Researcher: The target is a bacterial plasmid stabilization protein; proteins with this name are often the toxin half of a toxin–antitoxin pair. The binder is a nanobody. These are the starting sequences, each numbered straight along its chain rather than by an antibody scheme.

Target: MYSLKIHKEALKFIQSRSVSEKKIIKTKLNLLTENPFTHPRLDIKKMKGEEGVFRLRSGKIRIIYQVKESELLILVITAGFRGDIYKK

Starting nanobody: QVQLVESGGGLVQPGGSLRLSCAASGSISSSYDRGWYRQAPGKQRELVAHIFSDGDTLYADSVKGRFTISRDNAKNTVYLQMNSLKPEDTAVYYCNEEPPGPGGYYSDDWGASGSWGQGTQVTVSS

Predicted complex (target, then binder):
Amino acid sequence: MYSLKIHKEALKFIQSRSVSEKKIIKTKLNLLTENPFTHPRLDIKKMKGEEGVFRLRSGKIRIIYQVKESELLILVITAGFRGDIYKK
Amino acid sequence: QVQLVESGGGLVQPGGSLRLSCAASGSISSSYDRGWYRQAPGKQRELVAHIFSDGDTLYADSVKGRFTISRDNAKNTVYLQMNSLKPEDTAVYYCNEEPPGPGGYYSDDWGASGSWGQGTQVTVSS
């Protein structure tokens, strides 16, 4: 089971979502702690050019995270809408 | 051994206002975040407002525009100004303090780890 930590700016983005969106995001983040590489209910892609960095999609929302496998740690780096996330 | 004491709760009519205060018994580093949470009977504790060490704020959707969090580091005190109160705001309100996470990272409990007060009851009743 992985532990999960969230960067301040990603936390602010997630917490500013509607109640229903936040519930969906929290459920998906909990599933990441079971397996951050793949899960039948998660839309995950590996990010090119960065070791251990992945993208979780939830509707229009993208969550970028890094897996530190030796530490059993997931670091949520950023979260945003599709067009915004890739400009950061 | 910092103790946090909430005050300012009470019974108020819908549409009314209350100002909550949370004093600490000792110094809290200015690098710490502060926050307000609430819990109604039979419900999970939920974030109400959070103030980061740099002054940024975060509010639950249900209280945005009605509640304002502020802090006075010299007095080791955090405040919650609650306006336009509704019956659904009825809960025990808790303040907290949380040391910053390394590199600006927070636990997935949304900053709720750390020290807590014993709470102050807010009741909004017609």

What does the site look like?

Modeller: It combines grease and positive charge. Target strands supply Leu4, Lys5, Ile6, His7 and Leu75 to Ile77, while helices supply Lys8, Glu9, Leu11, Lys12, Gln15, Ser16, Lys26 and Leu29. Arg17 lies in a loop. The binder meets this surface with CDR2 and CDR3. Every structure here is computed, and every effect on binding comes from a calculated judgement of the interface, not from an experiment. Whether any of these designs really binds is unknown.

Researcher: Start near the end of CDR3, with Trp110Leu. Does this mutant outperform the starting design at binding?

Modeller: Yes, it is predicted to outperform it, by a plain margin, so Leu110 is carried forward. The binder's Trp110 rests against target residues Ile6, Leu11, Ile14 and Gln15; Leu110 keeps only Leu11. Fewer contacts don't explain a gain. One inference is that a smaller greasy side chain fits here with less crowding.

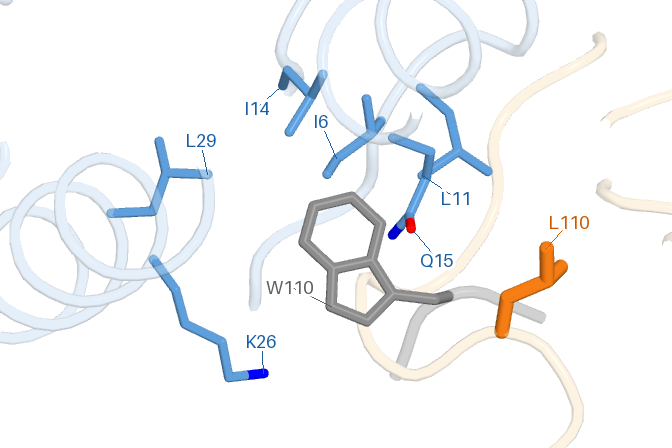
Trp110Leu, with the old side chain in gray, the new one in orange and target residues including Ile6, Leu11, Ile14 and Gln15 in blue. Throughout, dashed lines are the polar contacts of just the one model drawn; only those that persist from model to model count as bonds in the text.

Researcher: Next, Tyr106Leu, also in CDR3. Does it weaken the interaction between binder and target?

Modeller: Yes, the modelled interaction weakens severely, and Tyr106 stays. Its backbone hydrogen-bonds with the backbone of target Ile6, and its side chain lies against target Lys8. The mutant has no reliable predicted placement, so its new contacts can't be read. Leucine is shorter and lacks a polar group, which may suit this spot beside a charged lysine poorly.

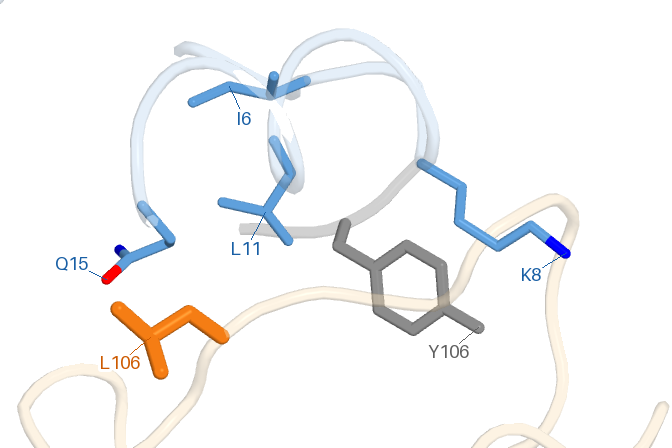
Tyr106Leu laid onto the earlier design's pose, near target residues Ile6, Lys8, Leu11 and Gln15.

Researcher: Two positions along is an acidic residue. Give a verdict on Asp108Ser: tighter, looser or same binding?

Modeller: About the same, by prediction, so the best design so far keeps Asp108. The aspartate only grazes target Leu4, Ile6 and Lys26, and the serine grazes Leu4 and Ile6. With so little contact at stake, a small effect seems reasonable.

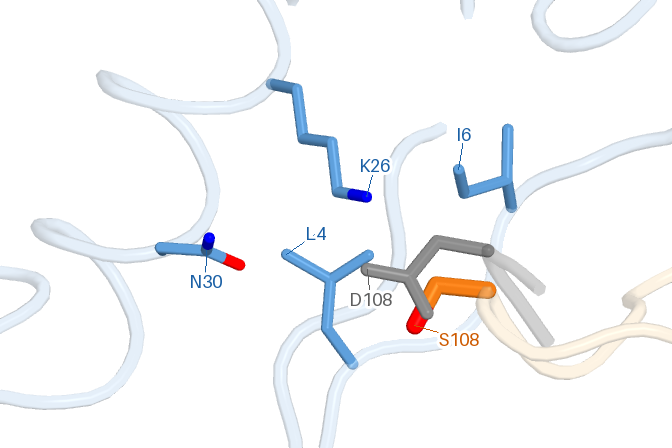
Asp108Ser, with target residues Leu4, Ile6, Lys26 and Asn30.

Researcher: Now a triple mutant: Asp54Gly in CDR2, with Tyr105Pro and Ser107Trp in CDR3. Is it going to bind the target worse?

Modeller: Yes, far worse, according to the prediction, and none of the three is kept. Asp54 forms a salt bridge with target Lys8. Tyr105 lies across Lys5, Ile6, His7 and Leu75, while Ser107 only brushes Leu4 and Lys5. The mutant's own pose is too uncertain to interpret. Losing both a charge pair and an aromatic ring may contribute, but the trial can't divide the blame.

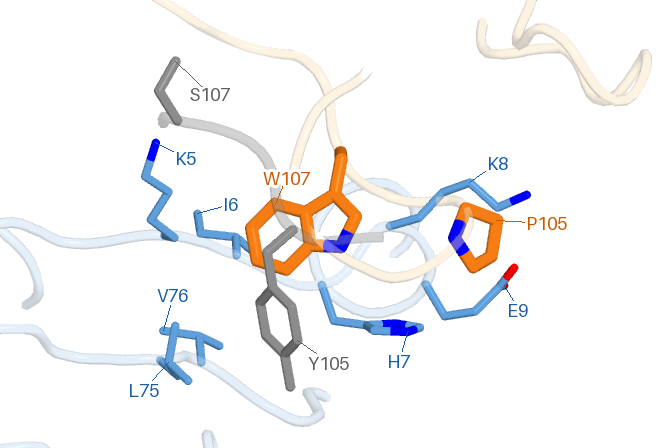
Ser107Trp and Tyr105Pro laid onto the earlier design's pose, near target residues including Lys5, Ile6, His7 and Leu75.

Researcher: Take Leu58Tyr in CDR2 together with Tyr105Val. Does that mutant outperform the best design so far?

Modeller: No, it is expected to underperform badly, so Leu58 and Tyr105 both remain. Leu58 sits against target Lys12 and Gln15, and Tyr105 covers its patch of Lys5, Ile6, His7 and Leu75. No dependable contacts emerge for the replacements. Valine is much smaller than tyrosine and may leave that patch poorly covered, though Leu58Tyr could be equally responsible.

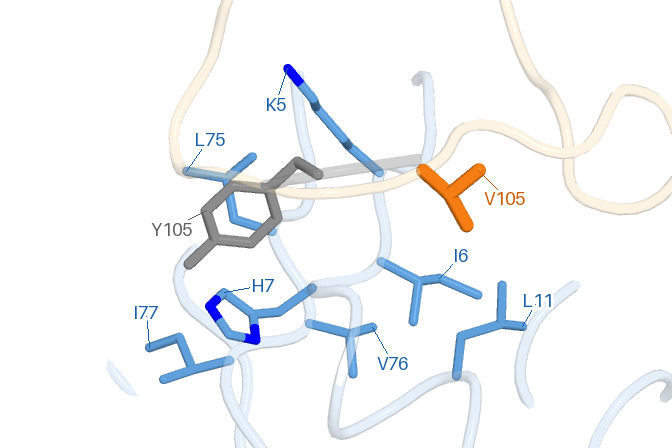
Tyr105Val, with target residues including Lys5, Ile6, His7 and Leu75.

Researcher: Stay in CDR2: Phe52Gly, Thr57Ser and Leu58Ile together. Do they weaken the interaction?

Modeller: Yes, the computed interaction becomes far weaker, and all three are dropped. Phe52 leans on target Lys8 and Lys12, Leu58 sits against Lys12 and Gln15, and Thr57 has no lasting contact. The new arrangement can't be trusted in detail. Glycine removes the whole Phe52 side chain, a plausible cost, but the substitutions aren't separated.

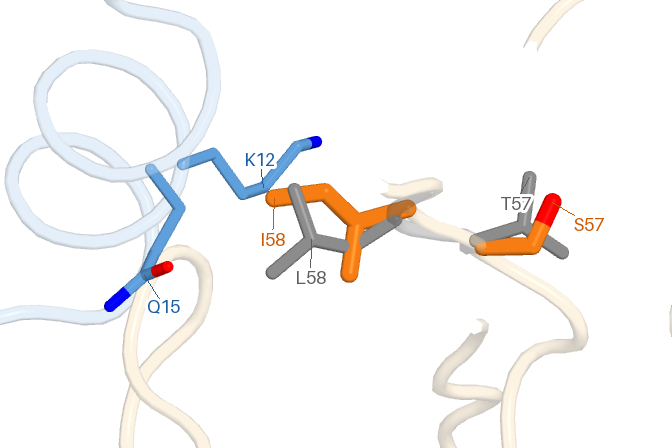
Leu58Ile and Thr57Ser laid onto the earlier design's pose, near target residues Lys12 and Gln15.

Researcher: Back to CDR3, with Gly103Gln, Tyr105Val and Tyr106Trp. Tighter, looser or same?

Modeller: Much looser, as predicted, so the best design so far is unchanged. Gly103 just brushes target His7. Tyr105 covers the Lys5–His7 strand and Leu75, and Tyr106 combines its backbone bond to Ile6 with contact against Lys8. What replaces these contacts is unclear. Tyr105Val again gives up aromatic bulk, but the result belongs to the trio.

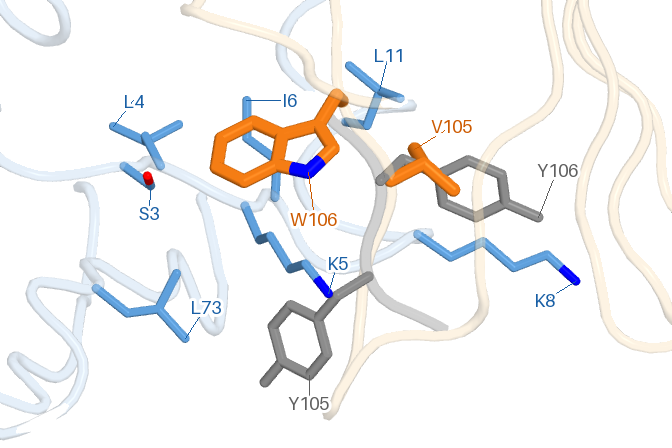
Tyr106Trp and Tyr105Val, with target residues including Lys5, Ile6, Lys8 and Leu11.

Researcher: Another CDR3 trio: Gly104Ser, Tyr105Asp and Asp108Phe. Is this mutant going to bind worse?

Modeller: Yes, worse by prediction, and it is not carried forward. Gly104 starts with a backbone hydrogen bond to target Lys8, but Ser104 has no steady contact. Asp105 merely grazes Ile6 and His7 where Tyr105 had broad contact. Phe108 does gain contact with Leu11, yet the whole pose shifts. A small acidic side chain is probably a poor stand-in for tyrosine on a partly greasy surface.

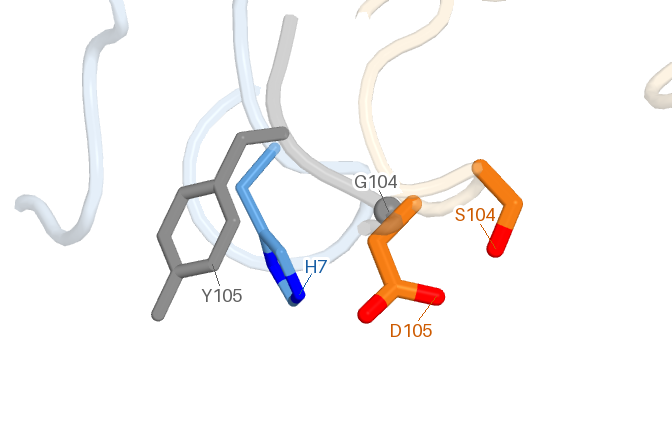
Tyr105Asp and Gly104Ser, with the old binder laid onto the new pose, near target residue His7.

Researcher: Try Pro100Gly with Ser107Glu, both in CDR3. Does the pair outperform the best design so far?

Modeller: Yes, the pair is predicted to be plainly better, so Gly100 and Glu107 are both carried forward. Ser107 only brushes target Leu4 and Lys5, whereas Glu107 rests against Lys5 and forms a salt bridge with it. Position 100 has no steady contact before or after.

Elsewhere, binder Asp61 pairs with target Arg17, Asp109 pairs with Lys26, and Leu110 reaches Gln15. In exchange, Leu58 leaves Gln15 and Tyr106 leaves Lys8. Opposite charges offer a sensible reason for the gain, but the two substitutions are not tested apart.

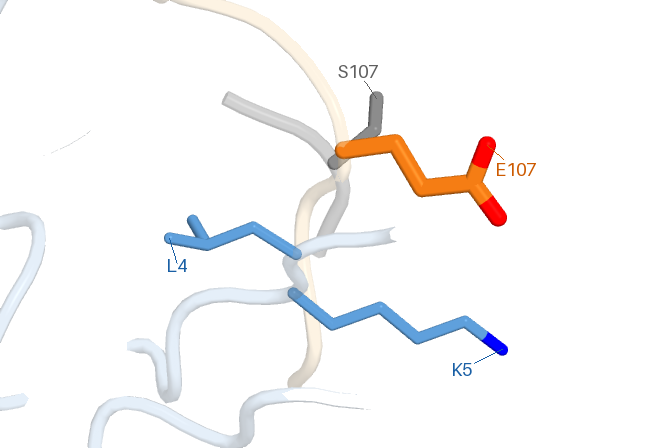
Ser107Glu, with target residues Leu4 and Lys5.

Researcher: On that new background, do Gly104Ser and Tyr106Thr weaken the interaction?

Modeller: Yes, the modelled loss is large, and Gly104 and Tyr106 stay. Their backbones hydrogen-bond with target Lys8 and Ile6 respectively, and the Tyr106 side chain now rests against Leu11. The mutant's geometry is unresolved. Threonine is far smaller than tyrosine and may cover less of the surface, although the serine may matter too.

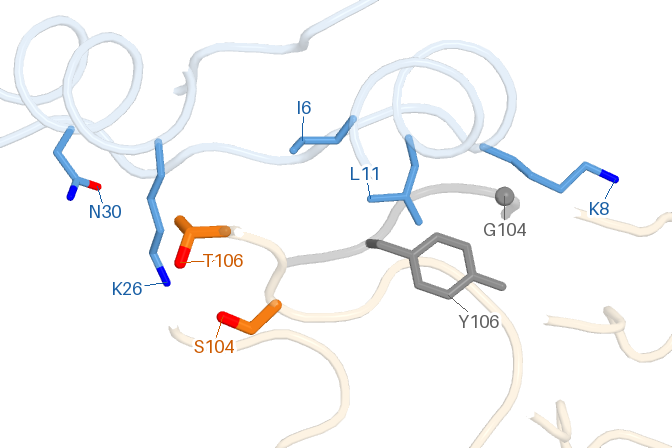
Tyr106Thr and Gly104Ser laid onto the earlier design's pose, near target residues including Ile6, Lys8 and Leu11.

Researcher: Give a verdict on Leu58Tyr, Tyr105Ser and Glu107Lys together.

Modeller: Much looser, by prediction, so all three are rejected. Leu58 now sits against target Lys12 and Ser16, Tyr105 still spans Lys5, Ile6, His7 and Leu75, and Glu107 pairs with Lys5. The replacements have no readable contacts. Glu107Lys would set positive against positive, a likely penalty, but serine's small size at 105 is another candidate.

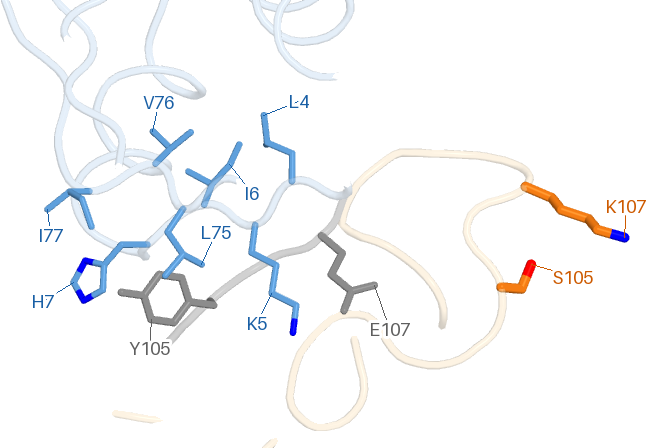
Tyr105Ser and Glu107Lys laid onto the earlier design's pose, near target residues including Lys5, Ile6, His7 and Leu75.

Researcher: What about Tyr105Arg with Tyr106Phe? Is that mutant going to bind worse?

Modeller: Yes, far worse in the prediction, and both tyrosines are retained. Tyr105 holds its broad strand contact, while Tyr106 has its backbone bond to target Ile6 and contact with Leu11. The model doesn't settle on a believable new interface. Arg105 would bring positive charge towards Lys5, which may repel it, but Tyr106Phe is not excluded as a cause.

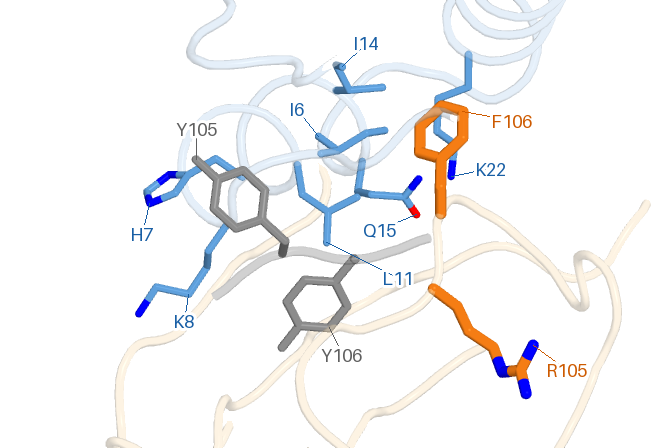
Tyr106Phe and Tyr105Arg laid onto the earlier design's pose, near target residues including Ile6, His7, Lys8 and Leu11.

Researcher: Consider Gly104Pro alone. Does it outperform the best design so far?

Modeller: No, it is predicted to underperform by a wide margin, so Gly104 remains. The glycine's contact is its backbone hydrogen bond with target Lys8, and the mutant gives no secure view of what follows. Proline is more rigid than glycine, so this particular loop may not accommodate it.

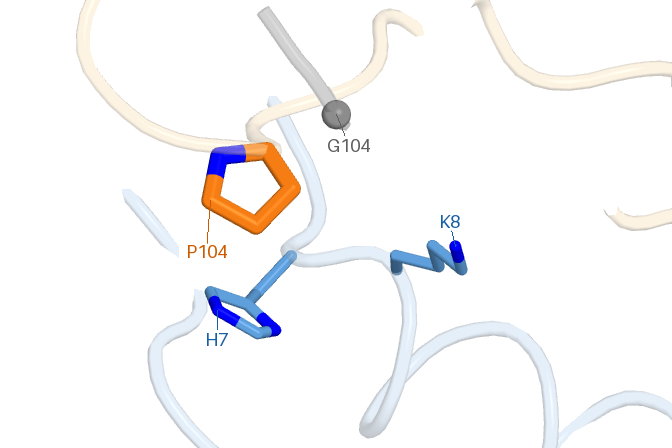
Gly104Pro, with target residues His7 and Lys8.

Researcher: And Tyr105Val, this time alone? Does it weaken the interaction?

Modeller: Yes, the expected weakening is large, and Tyr105 stays. Here the effect belongs to one substitution. Tyr105 contacts target Lys5, Ile6, His7 and Leu75, and valine's replacement contacts can't be established. Valine lacks the size and aromatic ring to cover that area as tyrosine does, which is the likeliest reason.

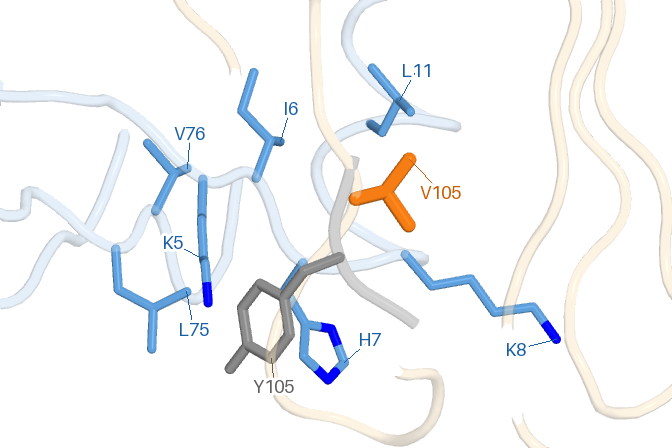
Tyr105Val, with target residues including Lys5, Ile6, His7 and Leu75.

Researcher: Now Gly104Pro returns, with Tyr106Arg and Asp108Ile. Tighter, looser or same?

Modeller: Tighter, by a plain predicted margin, so Pro104, Arg106 and Ile108 all become part of the best design so far. Pro104 keeps the backbone bond with target Lys8 and adds contact with His7. Arg106 keeps the backbone bond with Ile6 but gives up Leu11. Ile108 lightly touches Leu4, Ile6, Leu11 and Leu29, where Asp108 had no steady contact.

Leu58 also gains Leu11 and Gln15, while Phe52 loses Lys12, Asp61 loses Arg17 and Leu110 loses Gln15. A greasy isoleucine plausibly suits its new neighbours, but only the trio as a whole earns the credit.

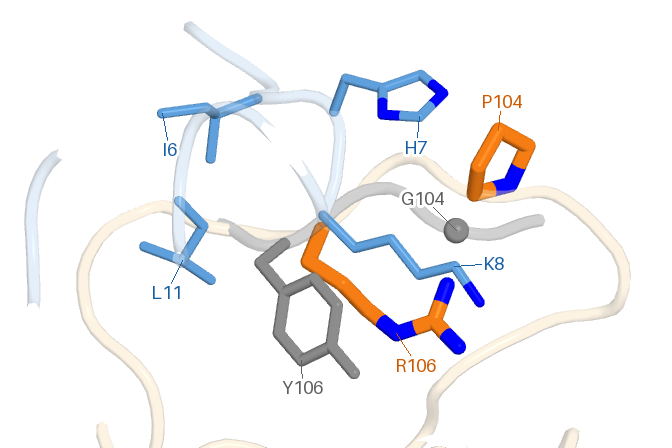
Tyr106Arg and Gly104Pro, with target residues Ile6, His7, Lys8 and Leu11.

Researcher: From there, is the Asp54Thr and Pro104Ile mutant going to bind worse?

Modeller: Yes, far worse by prediction, so Asp54 and Pro104 stay. Asp54 has its salt bridge with target Lys8; Pro104 touches His7 and holds the backbone bond with Lys8. No firm contacts can be assigned to the newcomers. Threonine has no charge to pair with Lys8, a possible reason, though Pro104Ile is tested alongside it.

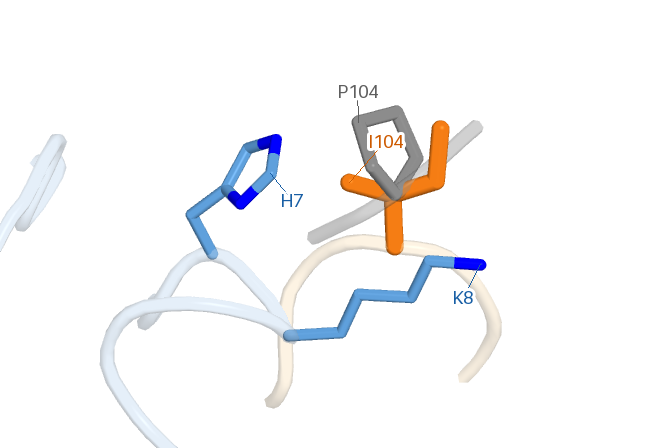
Pro104Ile, with target residues His7 and Lys8.

Researcher: Does a mutant with Asp56Glu, Tyr105Leu and Asp109Trp outperform the best design so far?

Modeller: No, it is predicted to fall far short, and none of the three is adopted. Asp56 pairs with target Lys8 and Lys12 despite lying near Glu9, Tyr105 spans its usual patch, and Asp109 pairs with Lys26. The substituted interface remains undefined. Tryptophan cannot replace Asp109's negative charge, and leucine lacks tyrosine's ring; either could contribute.

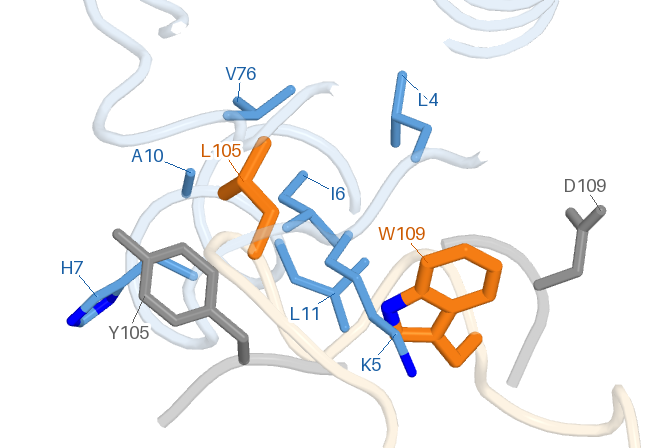
Tyr105Leu and Asp109Trp laid onto the earlier design's pose, near target residues including Lys5, Ile6, His7 and Leu11.

Researcher: Which design stands as the overall best?

Modeller: The one carrying Pro100Gly, Gly104Pro, Tyr106Arg, Ser107Glu, Asp108Ile and Trp110Leu. It is predicted to bind far better than the starting design.

Final nanobody: QVQLVESGGGLVQPGGSLRLSCAASGSISSSYDRGWYRQAPGKQRELVAHIFSDGDTLYADSVKGRFTISRDNAKNTVYLQMNSLKPEDTAVYYCNEEPGGPGPYREIDLGASGSWGQGTQVTVSS

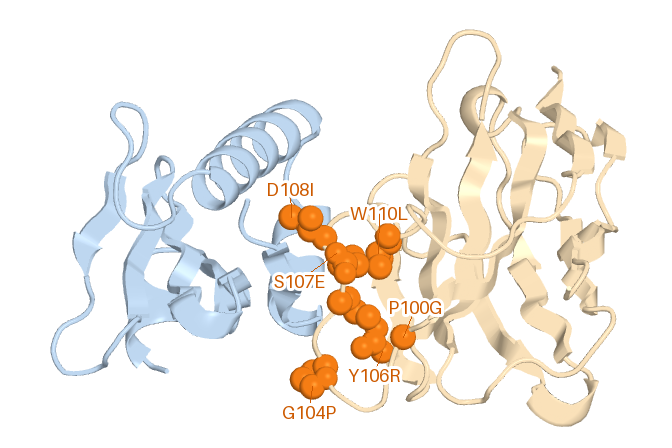
The whole final complex, with the target in pale blue, the binder in pale orange and the side chains that differ from the start as orange spheres.

Researcher: So what does this target want from a binder?

Modeller: The predictions favor a large aromatic residue at 105, lying across target Lys5, Ile6, His7 and Leu75. Tyrosine is the only one tried: every replacement accompanies a loss, and valine does so alone. Around it, they favor negative charge facing the target's lysines: Asp54 and Asp56 towards Lys8 and Lys12, Glu107 towards Lys5, and Asp109 towards Lys26. Changes that remove or reverse these charges accompany losses, but always alongside other substitutions.

Greasy side chains complete the surface. Leu110 against Leu11 has the clearest support, since that gain comes from a single substitution. Phe52 and Leu58 look worth keeping, with less certainty. Position 108 tolerates serine, and isoleucine appears there in a successful trio.

Positions 104 and 106 contribute backbone hydrogen bonds to Lys8 and Ile6. Pro104 is favored only in the company of Arg106 and Ile108; alone, on the earlier background, it is predicted to do serious harm. The things to avoid are a small, acidic or positively charged residue at 105, a positive charge at 107 facing Lys5, and the assumption that a substitution in this loop behaves the same way in every background.